# Reshaping a minibinder for a Bet v I family protein

The starting design is a helical minibinder of 73 residues, resting against the helical and loop surfaces of a Bet v I/Major latex protein domain-containing protein from flowering plants. All structures and binding outcomes here are computed predictions, and none comes from an experiment.

Target sequence: MVLGTIVDKHKSPIAVERLWKALICDAHNFMPKALPQVISSIDLLEGDGGVGTIKKFNFTEVVKEFRYVKDRVEIMDNENHVFRYSIVEGGILGFKVNSYVAEVTFTSSSDGDCFAKLKIEYESLGDSLLSEEDVRNIKQGIQTMVKAAERFLLANPNAYAQGLEEVRTK

Starting binder: SKMEEEKKDFKNLYDLLVDNLGFSSAKAIYLLANPEAFAELAKLYRAGKYDDVLKAAKELGVEGDAQLDAESQ

Structure prediction before any mutation:
Amino acid sequence: MVLGTIVDKHKSPIAVERLWKALICDAHNFMPKALPQVISSIDLLEGDGGVGTIKKFNFTEVVKEFRYVKDRVEIMDNENHVFRYSIVEGGILGFKVNSYVAEVTFTSSSDGDCFAKLKIEYESLGDSLLSEEDVRNIKQGIQTMVKAAERFLLANPNAYAQGLEEVRTK
Amino acid sequence: SKMEEEKKDFKNLYDLLVDNLGFSSAKAIYLLANPEAFAELAKLYRAGKYDDVLKAAKELGVEGDAQLDAESQ
Repeated sequence: MVLGTIVDKHKSPIAVERLWKALICDAHNFMPKALPQVISSIDLLEGDGGVGTIKKFNFTEVVKEFRYVKDRVEIMDNENHVFRYSIVEGGILGFKVNSYVAEVTFTSSSDGDCFAKLKIEYESLGDSLLSEEDVRNIKQGIQTMVKAAERFLLANPNAYAQGLEEVRTK
Repeated sequence: SKMEEEKKDFKNLYDLLVDNLGFSSAKAIYLLANPEAFAELAKLYRAGKYDDVLKAAKELGVEGDAQLDAESQ
């Protein structure tokens, strides 16, 4: 088993609070609406969305590698916009990796846009790091979700816009 | 409904790209989740112009890879 790190950066035209509320806090309601071709539903198996919550992402048949992924919320810092989750079942767990922990941090850019930093720490199942293709596939999957969220929020300027300073869930 | 028609088109285009261009699942989904790319390919597909679908998808896939690489800095 080999430990690896994937990092990625993204600048979004969406304000931090809108993206945080939609993509992080309300993901289980939002993402099936923003990306229905890929995500059939997201079930909260345990918890109410905060730390310790287990979310089951159920995918459509276009995701051929796996039918679902279950993740656990490890950190949800609404003040600093830091979200960390681990895969606990399904997805690439037991297929490509033995462990997978992702952390995303949102910050405001000088233009009022959102700057997002992603860090994934994983333990590979094999004797080497994930291949370039595997890393690309992981990044593409995440970017697919982020871009779908951005498109939805741009098309619906009032969605997740109310109470921008207020944090609804912890 | 229109939502169900789009899901069917998405699935049909997905299968065409993976089976004929060797796209990974992630790459096909990344491309088709872009509404402009999806609209272009779906129009060609509904017209039965499958070779044109593959040609356009190959070109869009190259552009998408370049954009992903640029945004991963």

The binder's first helix lies along two target loops, one carrying Pro36 and Gln37, the other Glu61 through Glu65. Its second and fourth helices meet a helical stretch of the target running from Arg136 to Arg151. Each mutant is made from the best design so far.

## 1. Phe10Glu

Binder Phe10, in helix 1, rests against target Gln37 and Val62. Does Phe10Glu enhance predicted binding? No, it is essentially unaltered, and Phe10 stays.

The binder shifts, and its Lys11 and Tyr14 lose contact with target Glu61 and Val62. Glu10 gains a hydrogen bond to target Gln37 and a salt bridge to Arg151, which may offset those losses.

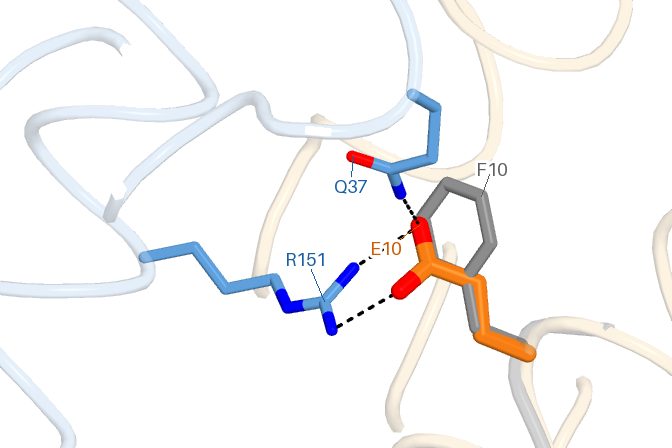
Phe10Glu with the old binder laid onto the new pose, showing the old side chain in gray, the new in orange, and target Gln37 and Arg151 in blue. Each close-up shows one of several predicted models, with close polar atoms joined by dashes; the text counts only contacts that most of the models share.

## 2. Gln67Asp and Glu71Gln

In binder helix 4, Gln67 grazes target Lys147 and Glu71 forms a salt bridge with it. Is modelled binding diminished by Gln67Asp with Glu71Gln? No, it is undiminished, though neither mutation is kept.

Asp67 has no stable partner and Gln71 only brushes the target, suggesting that this salt bridge is dispensable.

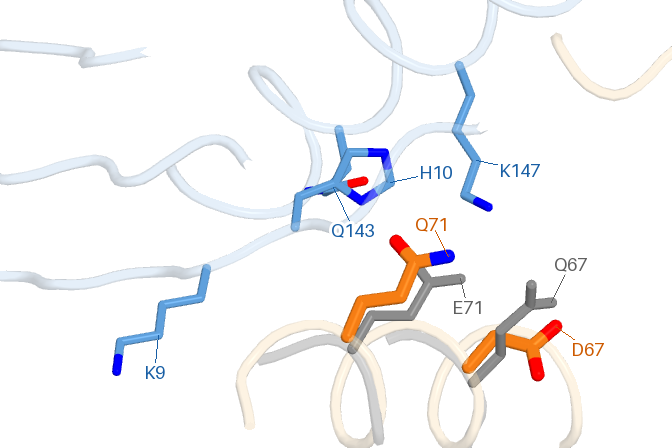
Gln67Asp and Glu71Gln with target Lys9, His10, Gln143 and Lys147.

## 3. Pro35Tyr

Binder Pro35, in helix 3, leans on target Arg151. Is there any predicted benefit from Pro35Tyr? No benefit and no harm, so proline remains.

Tyrosine leans on the same arginine, and contacts gained and lost elsewhere appear to balance.

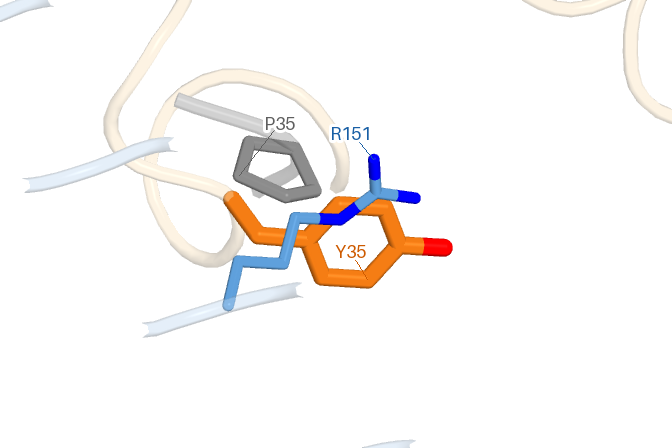
Pro35Tyr with target Arg151.

## 4. Phe10Leu

Phe10Leu replaces the binder's ring beside target Gln37 and Val62 with a smaller, branched side chain. Is the predicted binder better, worse or equivalent? Worse, and the mutation is dropped.

The pose moves and Leu10 meets target Arg151. As with glutamate, binder Lys11 and Tyr14 let go of target Glu61 and Val62, but leucine cannot offer polar bonds in exchange, which may explain the difference.

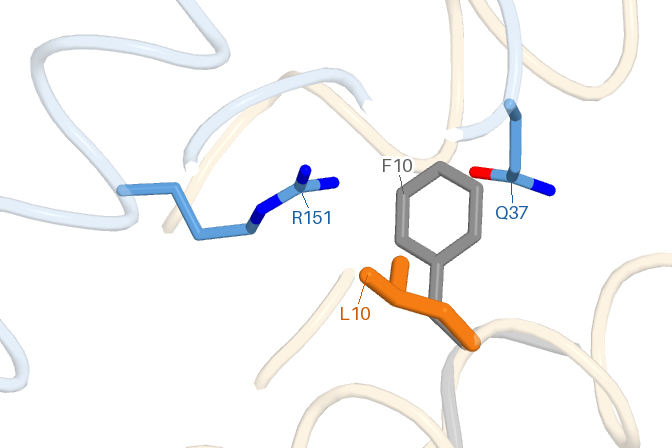
Phe10Leu with target Gln37 and Arg151, the old binder laid onto the new pose.

## 5. Lys27Tyr

Binder Lys27, in helix 2, only skims target Gln140. Does Lys27Tyr enhance computed binding? No, it diminishes it, so lysine stays.

Tyr27 lies against that glutamine and makes a backbone hydrogen bond to it. However, target Val62 loses its packing with binder Tyr14 and its hydrogen bond from binder Ser25, probably a poor trade.

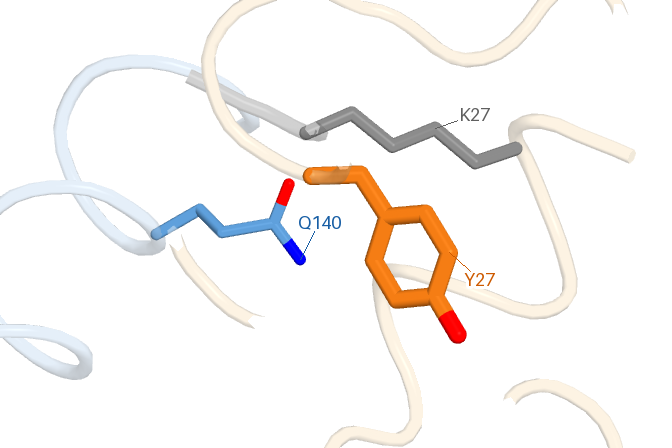
Lys27Tyr with target Gln140.

## 6. Ile29Phe

Binder Ile29, also in helix 2, sits against target Val62. Is predicted binding diminished by Ile29Phe? Yes, greatly, and isoleucine is retained.

Phe29 reaches target Gln37, Val38 and Val62, while binder Phe10 and Lys11 lose their loop contacts. The larger ring seems to crowd helix 1 out of its place.

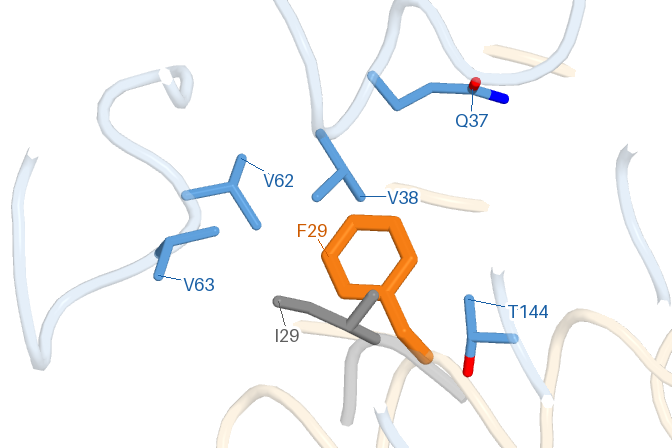
Ile29Phe with target Gln37, Val38, Val62, Val63 and Thr144.

## 7. Phe10Asn and Glu71Trp

Binder Phe10 covers target Gln37 and Val62, while binder Glu71 pairs with target Lys147. Is any benefit expected from Phe10Asn with Glu71Trp? None. The pair is a predicted liability and is discarded.

Trp71 spreads over target His10, Gln143, Val146 and Lys147, but Asn10 hardly reaches the loops, and binder Ser25 loses its bond to target Val62. A looser hold on the loops is a plausible cause, though neither mutation is tested alone.

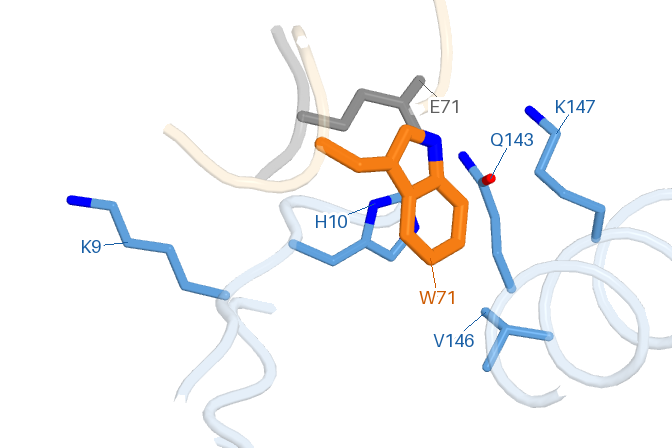
Glu71Trp with target His10, Gln143, Val146 and Lys147.

## 8. Lys11His and Tyr30Thr

Binder Lys11 touches target Glu61, and binder Tyr30, in helix 2, lies across target Gln140 and Gln143. Do Lys11His and Tyr30Thr make a better, worse or equivalent binder? Far worse in the prediction, and both are dropped.

The binder can no longer be placed reliably, so there are no contacts to explain the result or divide the blame.

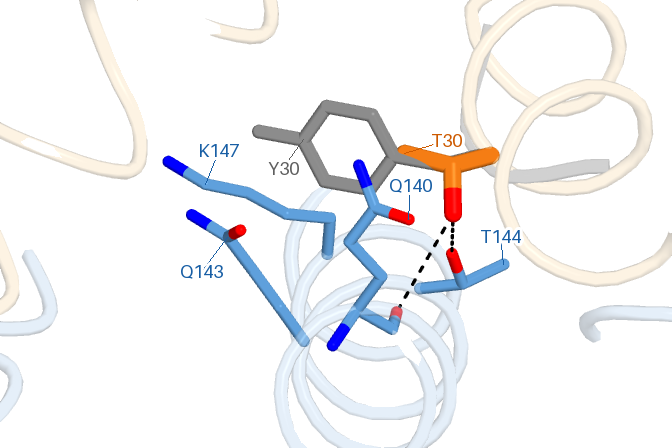
Tyr30Thr with target Gln140, Gln143, Thr144 and Lys147.

## 9. Tyr30Ile and Asp69Ser

Tyr30Ile removes the same binder ring from target Gln140 and Gln143, while Asp69Ser removes helix 4's Asp69 from its salt bridge with target Arg136. Is modelled binding enhanced? No, it is sharply diminished, and the starting design stands.

Again no reliable placement emerges. Both this mutant and the previous one swap Tyr30 for a shorter, branched residue, which casts suspicion on that change without isolating it.

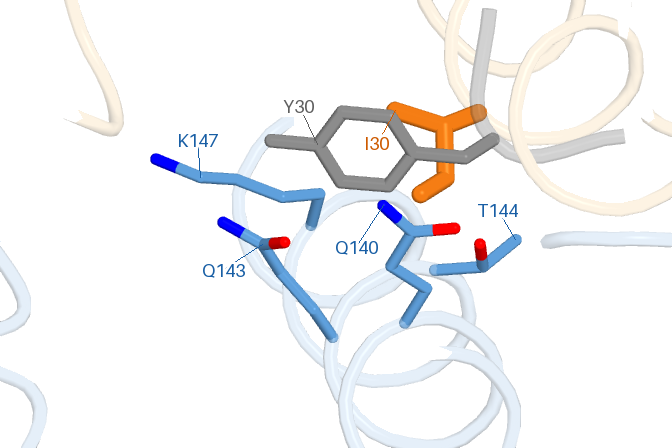
Tyr30Ile with target Gln140, Gln143, Thr144 and Lys147.

## 10. Tyr30Arg

Tyr30Arg alone puts a long, charged side chain where the binder's ring meets target Gln140 and Gln143. Is predicted binding diminished? Yes, so tyrosine stays.

Arg30 still contacts target Gln140 and hydrogen-bonds to Gln143, while binder Ser25 switches from target Val62 to Glu65. Arginine's reach may preserve part of tyrosine's role, but the flat ring seems to fit better.

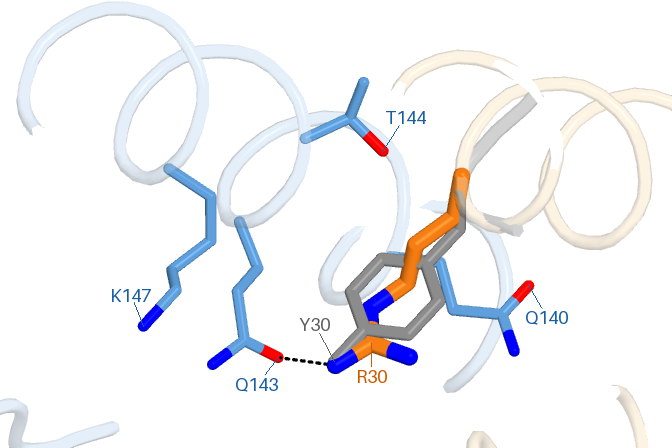
Tyr30Arg with target Gln140, Gln143, Thr144 and Lys147.

## 11. Lys7Met and Ala33Val

Binder Lys7, in helix 1, rests on target Pro36, and binder Ala33, in helix 2, makes a backbone hydrogen bond to target Arg151. Is there any benefit from Lys7Met with Ala33Val? Yes, a predicted benefit, making this the best design so far.

Met7 contacts target Pro36 and Gln37, and Val33 reaches target Thr144. Added nonpolar packing from either could outweigh the loss of binder Asp15's salt bridge to target Lys64.

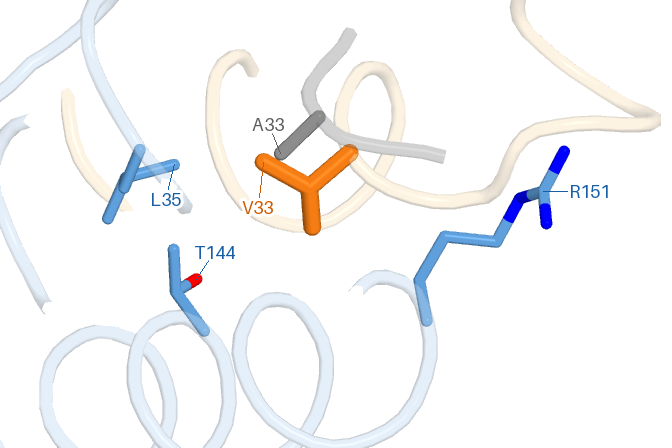
Ala33Val with target Leu35, Thr144 and Arg151.

## 12. Gln67Glu and Leu68Val

In helix 4 of this new design, Gln67 has no stable partner and Leu68 lies against target Arg136 and Gln140. With Gln67Glu and Leu68Val, is the modelled binder better, worse or equivalent? Equivalent, and neither is carried forward.

Glu67 just brushes target Lys147. Val68 settles against target Lys139 and Gln140, so a smaller nonpolar residue apparently serves here too.

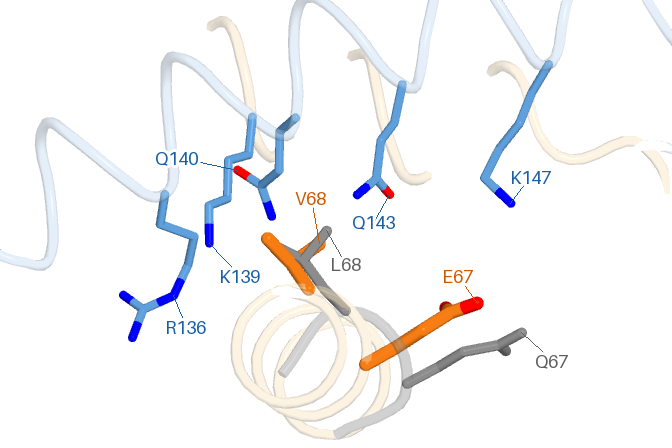
Gln67Glu and Leu68Val with target Arg136, Lys139, Gln140 and Lys147.

## 13. Leu68Glu

Leu68Glu places a charge where the binder's leucine meets target Arg136 and Gln140. Does it enhance predicted binding? No, it diminishes it, and leucine stays.

Glu68 hydrogen-bonds to target Gln140 but forms no salt bridge with the nearby arginine. This position probably does better by covering the carbon stems of those long side chains, as leucine and valine can.

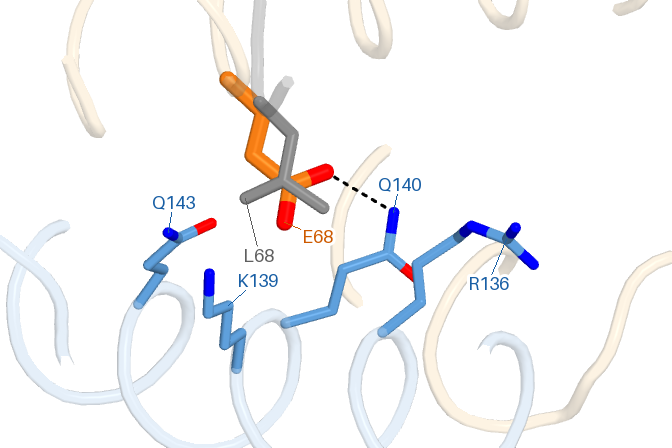
Leu68Glu with target Arg136, Lys139, Gln140 and Gln143.

## 14. Tyr14Val

Binder Tyr14, in helix 1, touches target Val62 and Lys64 and hydrogen-bonds to the Val62 backbone. Is computed binding diminished by Tyr14Val? No, it is enhanced, and this mutant becomes the best design so far.

Val14 keeps the contact with target Val62. Binder Asp15 regains its salt bridge to target Lys64, and binder Ser25 now touches target Val63 and bonds to the Lys64 backbone. Although some contacts elsewhere disappear, the smaller side chain may let this loop settle closer.

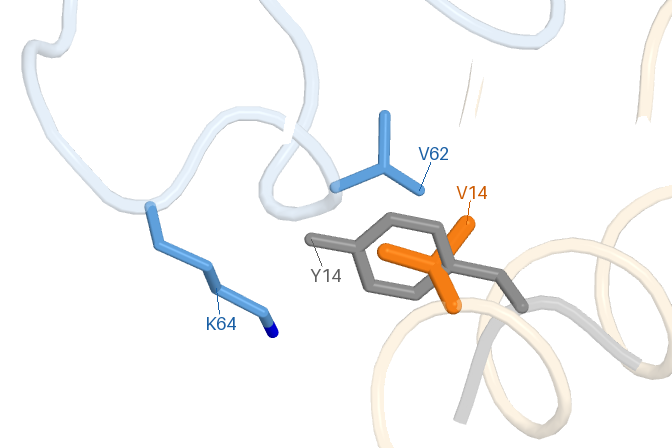
Tyr14Val with target Val62 and Lys64.

## 15. Met7Lys

Binder Met7 lies against target Pro36 and Gln37. Is any benefit predicted from Met7Lys, which restores the original residue? No benefit, no harm, and methionine remains.

Lys7 makes only glancing contact with that loop, while the binder's tail gains hydrogen bonds to target Asp8 and Lys9. The harmless reversal suggests that Ala33Val supplies most of the gain in mutant 11, though Val14 is now present too.

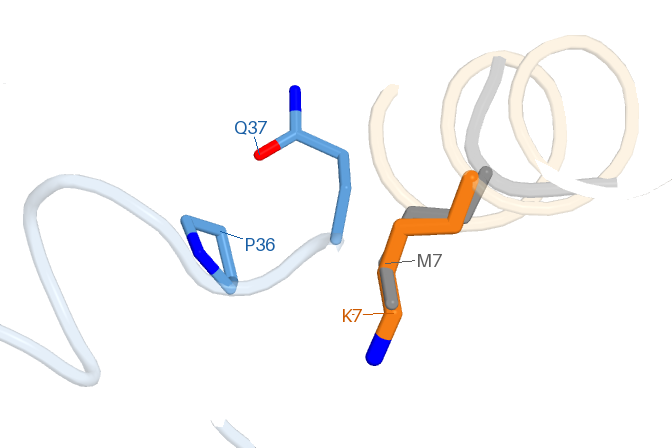
Met7Lys with target Pro36 and Gln37.

## The best design and what the target wants

The best design overall is mutant 14, carrying Lys7Met, Tyr14Val and Ala33Val. It is predicted to bind far better than the start, with a confidently modelled interface.

Final binder: SKMEEEMKDFKNLVDLLVDNLGFSSAKAIYLLVNPEAFAELAKLYRAGKYDDVLKAAKELGVEGDAQLDAESQ

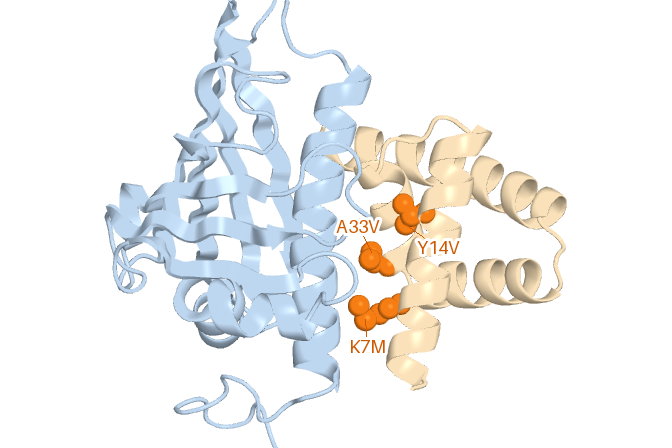
The final complex, with the target in pale blue, the binder in pale orange and the side chains changed from the start as orange spheres.

The predictions favor a binder that holds both the target's Val62 loop and its helix around Gln140 and Thr144. On the loop side, they favor binder Phe10 alongside compact, nonpolar Val14 and Ile29, with Ser25 bonding to the target backbone and Asp15 pairing with target Lys64. Glutamate is tolerated at position 10, in a shifted pose.

Against the target helix, they favor tyrosine at binder position 30, valine at 33 and a nonpolar residue at 68. Binder positions 7, 35, 67 and 71 look more forgiving.

The changes to avoid in the binder are leucine at 10, aromatic bulk at 27 or 29, replacement of Tyr30 and glutamate at 68. In these models, a new contact is seldom worth loosening the hold on the target's Val62 loop.